# Mutations in a minibinder against a Variovorax tetratricopeptide repeat protein

The target is a tetratricopeptide repeat protein from Variovorax.

Target sequence: MTVTPRSTTTAISLDTAAIISERSKRTWQRRLAEGEVIRLADDARGRSMVCLTDVAALICIPLQGDDVDLLLEADAGSAAAQRDLGQLFASHEKYEIAVHWLRQAAEQGDADAMQCLGAAHAAGEGVAQDNDLALMWVARSAAQGHVIARAQTRGLLSCGS

Starting binder sequence: MKKLSEEEIIKLVNKIQIMVARAIRRGRMSYERILELFEIYWGKLEKLVEQSGLNDERFLSYLEGNYEAIIELLEEYRRRQQ

Modelled complex:
Amino acid sequence: MTVTPRSTTTAISLDTAAIISERSKRTWQRRLAEGEVIRLADDARGRSMVCLTDVAALICIPLQGDDVDLLLEADAGSAAAQRDLGQLFASHEKYEIAVHWLRQAAEQGDADAMQCLGAAHAAGEGVAQDNDLALMWVARSAAQGHVIARAQTRGLLSCGS
Amino acid sequence: MKKLSEEEIIKLVNKIQIMVARAIRRGRMSYERILELFEIYWGKLEKLVEQSGLNDERFLSYLEGNYEAIIELLEEYRRRQQ
Repeated sequence: MTVTPRSTTTAISLDTAAIISERSKRTWQRRLAEGEVIRLADDARGRSMVCLTDVAALICIPLQGDDVDLLLEADAGSAAAQRDLGQLFASHEKYEIAVHWLRQAAEQGDADAMQCLGAAHAAGEGVAQDNDLALMWVARSAAQGHVIARAQTRGLLSCGS
Repeated sequence: MKKLSEEEIIKLVNKIQIMVARAIRRGRMSYERILELFEIYWGKLEKLVEQSGLNDERFLSYLEGNYEAIIELLEEYRRRQQ
């Protein structure tokens, strides 16, 4: 057992490591094969895991305070954390990564993430600009009871003939 | 004087929404301070919309919906701070 700071037991999936470092999964698999990073035990879902300390220097945005906990919760599948992590990457203009996390949360039914995806498609941030996809995501968010998206949908309908 | 497209305005809306959402999540700023900053940035955005001659009714309704949505988010935050 190592007695290193909090990061000795901290694991993150290989897929997440690739995304937040802006490197391919194949790049990370090669690093594992060459011994540049330590392979940890698979998690309960069978995912390949790496030590966060091996990823930290390659993360493409600065993480502060509770951002590490947010990352770990998002990697573990929390829709709320994925939505918040997506917003964090968007605040650093890492829009493609932001959309990745927002999409994960939206696919779990997070209505805030759906609304954020609608905005991303409307603006062409991290995805190609597409007003039809923007409307689709806002409408799905509204259908989930999202107050903001319902107001947006109502406003669009009231502008019709 | 700089003219912006609807898409460029939407990018600014996204930045404002993210600023507010992050300030709420961190929980270190008061409701009143976050509201003050939001109103300042939103006021600047409204001036850019006017200067750019953007008057499509659907677009303006989209902006109003976003404004009201952010206000509702801030009201929920105020209730939680009490």

All structures and effects on binding described here are computed from a model of the interface, and none is measured.

## 1. K11H+A69L

K11H+A69L is predicted to bind worse than the starting design, which remains the template. The mutations shorten a basic side chain on binder helix 1 and enlarge a small one on helix 3. Neither design settles into a reliable pose, so contacts cannot explain the loss.

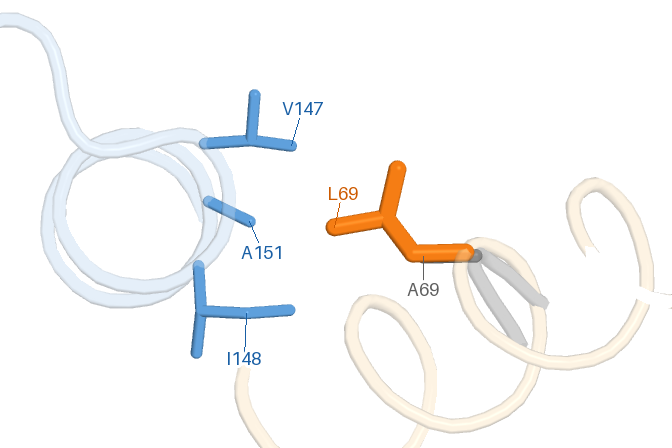
A69L near target V147, I148 and A151, with the old binder laid onto the new pose; old side chains are gray, new ones orange and target residues blue. Here and below, any dashes link polar atoms that lie close in one sampled model; the discussion ignores those that don't recur across predictions.

## 2. M19F

M19F comes out ahead in the prediction and becomes the template. The new phenylalanine on helix 1 makes no consistent contact with the target. A rigid aromatic side chain may help the binder's own helices pack, but that is an inference.

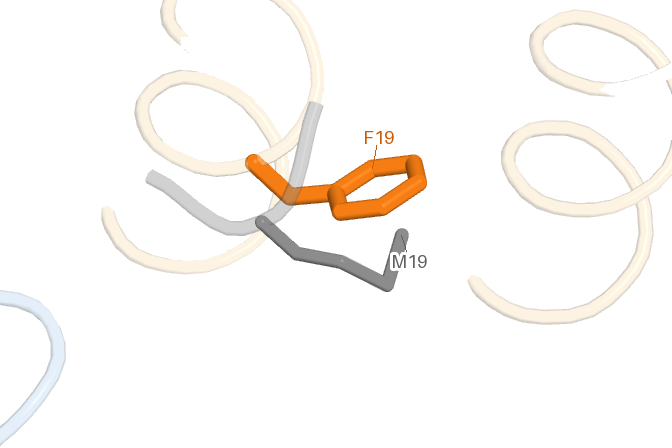
M19F, with no target residue close enough to be drawn.

## 3. R25N+E72R

Predicted binding is reduced by R25N+E72R, and the template stays. Binder R25, on helix 1, forms a salt bridge with target D84 and a hydrogen bond to Q87, while lying against the like-charged R83. The shorter, neutral asparagine only grazes D84 and Q87. Binder position 72, on helix 3, rests on target V147 with either charge. The lost polar contacts are the likelier cause, although the mutations are not separated.

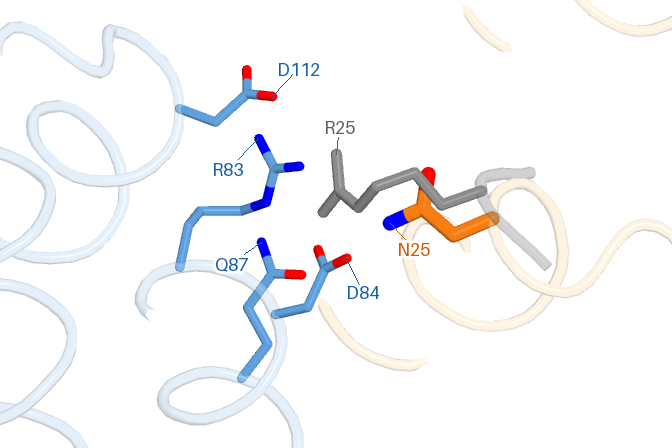
R25N with target R83, D84, Q87 and D112.

## 4. Q17N+L73I

Q17N+L73I gives a predicted gain, and both mutations are carried forward. Shortening binder residue 17, on helix 1, removes its hydrogen bond to target Q115 but preserves packing on I148. On helix 3, isoleucine covers target V147 and I148 as leucine does. Binder N66 also loses a hydrogen bond to target Q152. A better fit around the nonpolar pair may outweigh these losses, but the contacts do not show which mutation helps.

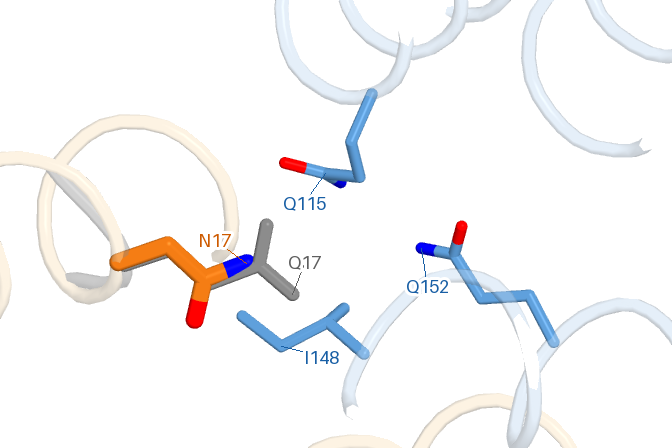
Q17N with target Q115, I148 and Q152.

## 5. N14H+R25A

N14H+R25A falls far behind the template in the prediction and is dropped. In the template, binder N14 on helix 1 hydrogen-bonds to the backbone of target A119 and to E125, while R25 engages D84 and Q87. The variant has no dependable pose. Disturbing polar anchors at two separate points along the helix plausibly explains this, though the share of each is unknown.

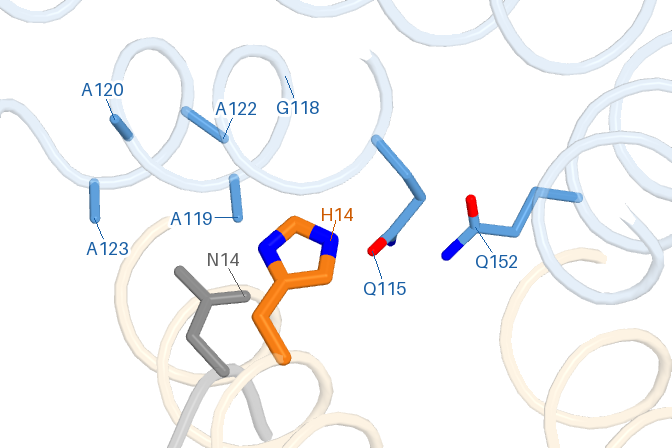
N14H with target Q115, G118, A119, A120, A122, A123 and Q152.

## 6. K11R+S61N

Predicted binding is improved with K11R+S61N, the new template. Binder K11 lies against target A123 and E125; arginine keeps the E125 contact and adds a hydrogen bond to the A123 backbone. On helix 3, binder S61 brushes target G155 and C159, whereas asparagine finds no lasting partner. Arginine suits the exposed carbonyls at the end of a target helix, which may explain the gain, but it is not tested alone.

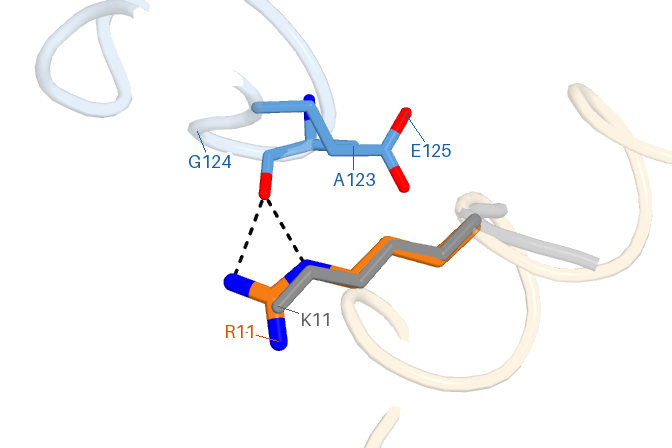
K11R with target A123, G124 and E125.

## 7. R22A

R22A causes a large predicted loss and is not kept. Binder R22, on helix 1, lays its long side chain across target Q87 and L88, and alanine no longer holds either. Elsewhere, binder N17 leaves target I148, binder I73 leaves V147, and binder R26 gains a salt bridge with target D67. These distant changes suggest that R22 helps seat the whole binder.

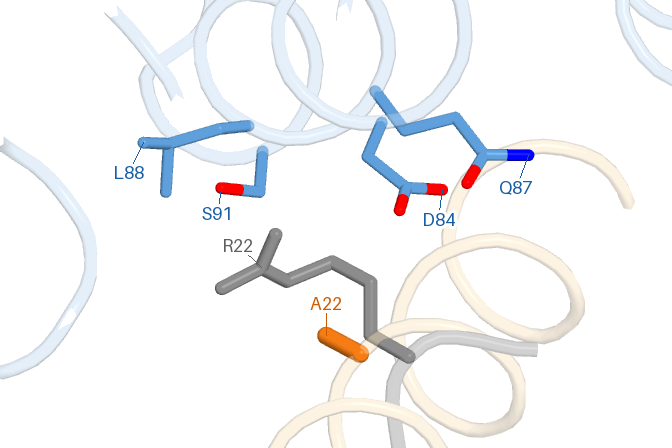
R22A with target D84, Q87, L88 and S91.

## 8. A21I+I73E

A21I+I73E is predicted to bind much worse, leaving the template in place. Binder A21 only skims target Q87, while isoleucine there reaches I148. At binder position 73, glutamate gives up the packing on target V147 and I148 and scarcely meets V147.

Helix 1 also shifts its contacts: binder N17 loses I148, and binder K15, I18 and R25 gain target E93, S91 and D112, respectively. A charge facing a nonpolar patch is a likely cost, but the added bulk at position 21 may contribute.

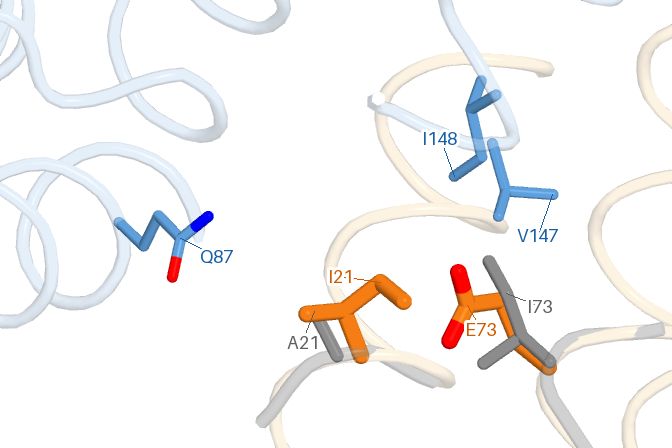
I73E and A21I with target Q87, V147 and I148.

## 9. R22W

R22W is predicted to be harmful, though less so than R22A, and the template retains arginine. Tryptophan keeps the packing on target L88, adds L70 and D84, and hydrogen-bonds to Q87. Binder R26 again pairs with target D67. The wider contact brings no benefit. Both replacements remove a flexible, positively charged side chain, so that combination may matter more than bulk.

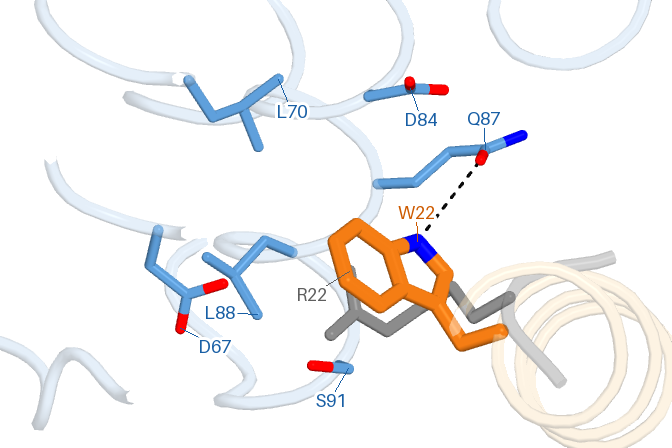
R22W with target D67, L70, D84, Q87, L88 and S91.

## 10. N17L+N66Y

The prediction puts N17L+N66Y far behind, and neither mutation is kept. In the template, binder N17 packs against target I148, and binder N66 on helix 3 lightly touches I148 and Q152. With leucine and tyrosine, the model cannot place the binder reliably. The larger, more hydrophobic side chains may crowd the space around I148, but either one could be responsible.

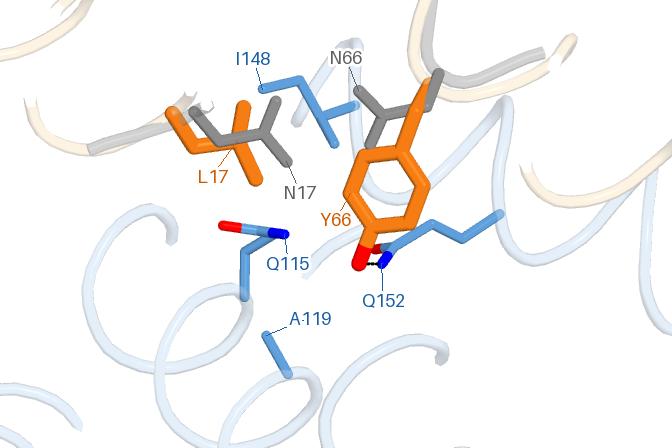
N66Y and N17L with target Q115, A119, I148 and Q152.

## 11. A69T

Predicted binding is sharply reduced by A69T, so the template stands. Binder A69 fits its methyl group against target V147 and I148, and the threonine variant has no well-defined pose. Threonine adds a branch and a hydroxyl and is less favorable in helices. Leucine here is also part of a losing variant, consistent with a site that has room only for a small residue.

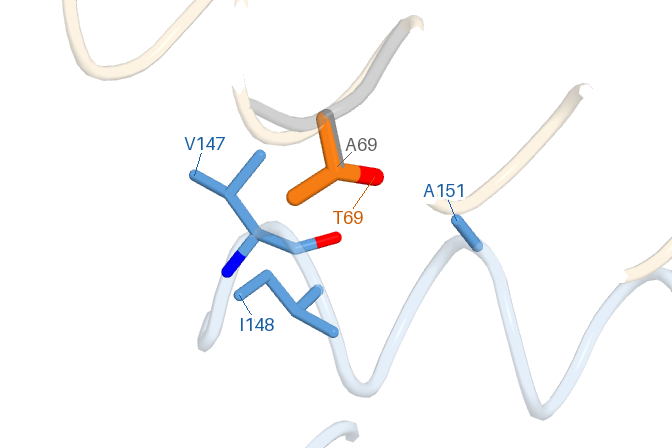
A69T near target V147, I148 and A151, with the variant laid onto the earlier design's pose.

## 12. I10L

I10L is predicted to be helpful and joins the template. The packing partner of this helix 1 residue changes from target A123 to A122. Leucine may fit the small nonpolar surface better or favor the binder's helix; the contacts alone do not settle this.

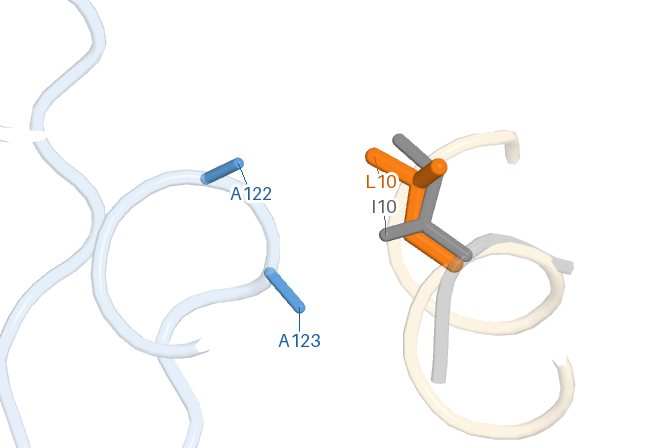
I10L with target A122 and A123.

## 13. Y62F

With Y62F, predicted binding is essentially unchanged, and the template keeps tyrosine. Binder Y62, on helix 3, both packs against and hydrogen-bonds to target Q152. Phenylalanine retains only the packing, which suggests that the hydroxyl contributes little.

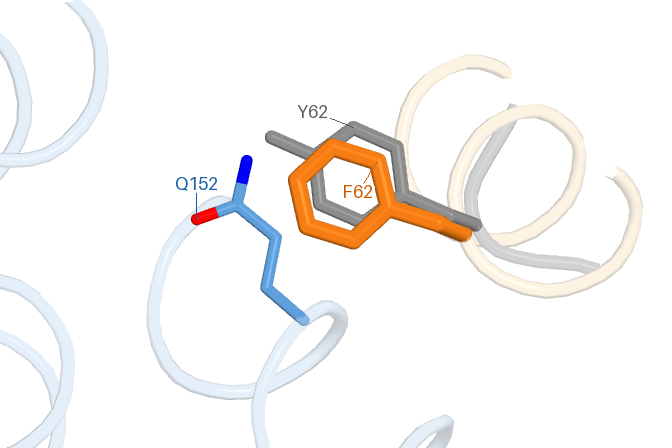
Y62F with target Q152.

## 14. N14F

N14F produces a large predicted loss and is discarded. Phenylalanine exchanges the hydrogen bonds to the target A119 backbone and E125 for packing on Y95, C116, A119, A120 and E125. Binder E7 and R11 gain packing on target A123, and binder I18 on A90, while binder N17 loses I148. Together with the histidine variant, this suggests that position 14 needs a compact amide and that a ring disturbs the fit.

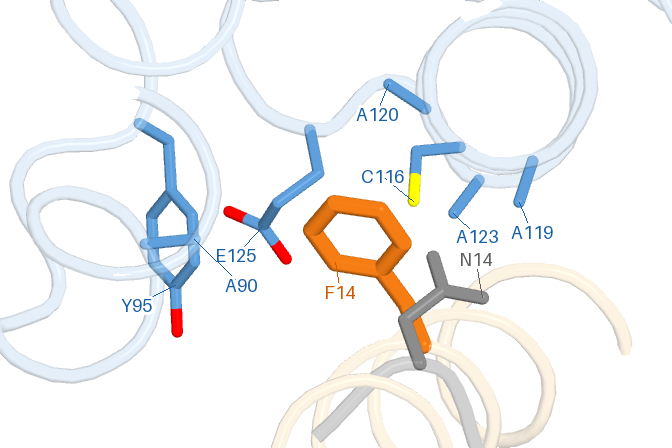
N14F with target A90, Y95, C116, A119, A120, A123 and E125.

## 15. E7R+Y62F

E7R+Y62F is predicted to bind better, and both mutations enter the template. Near the start of helix 1, binder R7 keeps glutamate's packing on target Q129 and adds a hydrogen bond to the A123 backbone. Binder F62 again packs on target Q152 without a hydrogen bond, and binder L10 loses contact with target A122. Because Y62F alone is neutral on the same template, the gain points to E7R, probably through its backbone contact.

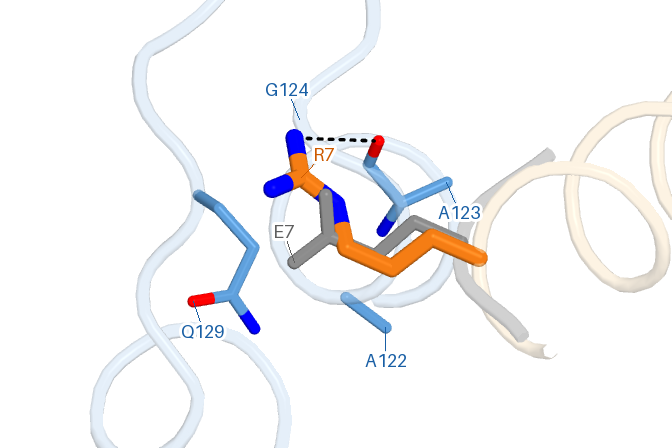
E7R with target A122, A123, G124 and Q129.

## 16. R25I

R25I comes out behind in the prediction and is not adopted. Isoleucine still touches target D84 but loses the salt bridge and the hydrogen bond to Q87. Binder N14 gains a hydrogen bond to target E125, and binder R22 one to the D84 backbone, without making up the difference. As the asparagine and alanine variants also suggest, arginine's polar contacts appear to outweigh any repulsion from target R83.

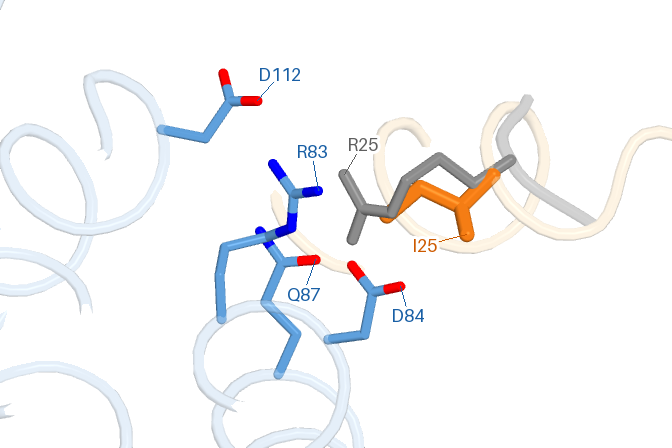
R25I with target R83, D84, Q87 and D112.

## Final design

The best design is variant 15, which carries E7R+I10L+K11R+Q17N+M19F+S61N+Y62F+L73I. It has a confidently modelled interface and is predicted to bind far better than the starting design.

Final binder sequence: MKKLSEREILRLVNKINIFVARAIRRGRMSYERILELFEIYWGKLEKLVEQSGLNDERFLNFLEGNYEAIIEILEEYRRRQQ

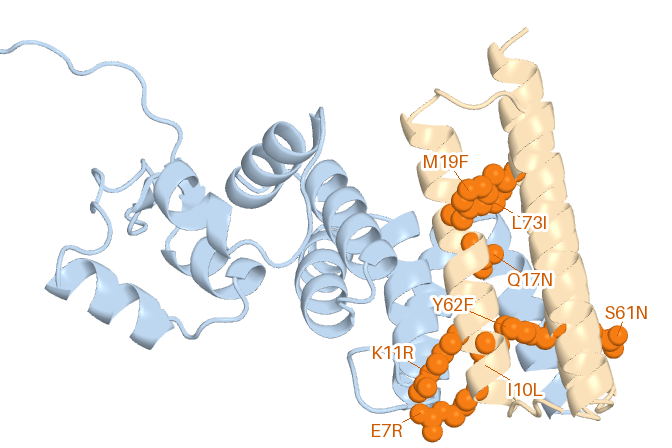
The final complex, with the target in pale blue, the binder in pale orange and side chains that differ from the start as orange spheres.

## What the predictions favor

On binder helix 1, the predictions favor a row of mostly polar side chains. Arginines at 7 and 11 donate hydrogen bonds to the target backbone at A123, with R11 also reaching G124, and a compact asparagine at 14 binds the A119 backbone. Arginine at 22 lies across target Q87, L88 and S91, and arginine at 25 pairs with D84 and Q87. Binder K15 adds a salt bridge to target E93 and binder I18 packs on Q87, although neither position is varied.

On helix 3, the predictions favor close nonpolar packing around target V147 and I148, with alanine at binder position 69 and isoleucine at 73, supported by binder I70, E72 and, from helix 1, N17. Either tyrosine or phenylalanine at 62 serves against target Q152. Leucine at 10 and phenylalanine at 19 are also favored, despite having no steady target contact in the final model.

The changes to avoid are replacing R22 or R25, placing a ring at 14 and enlarging A69. A charge at 73 and added bulk at 17, 21 or 66 are also suspect, though seen only in paired mutations. Broader contact is no guarantee of a predicted gain: tryptophan at 22 and phenylalanine at 14 both spread over more of the target, and both come out behind.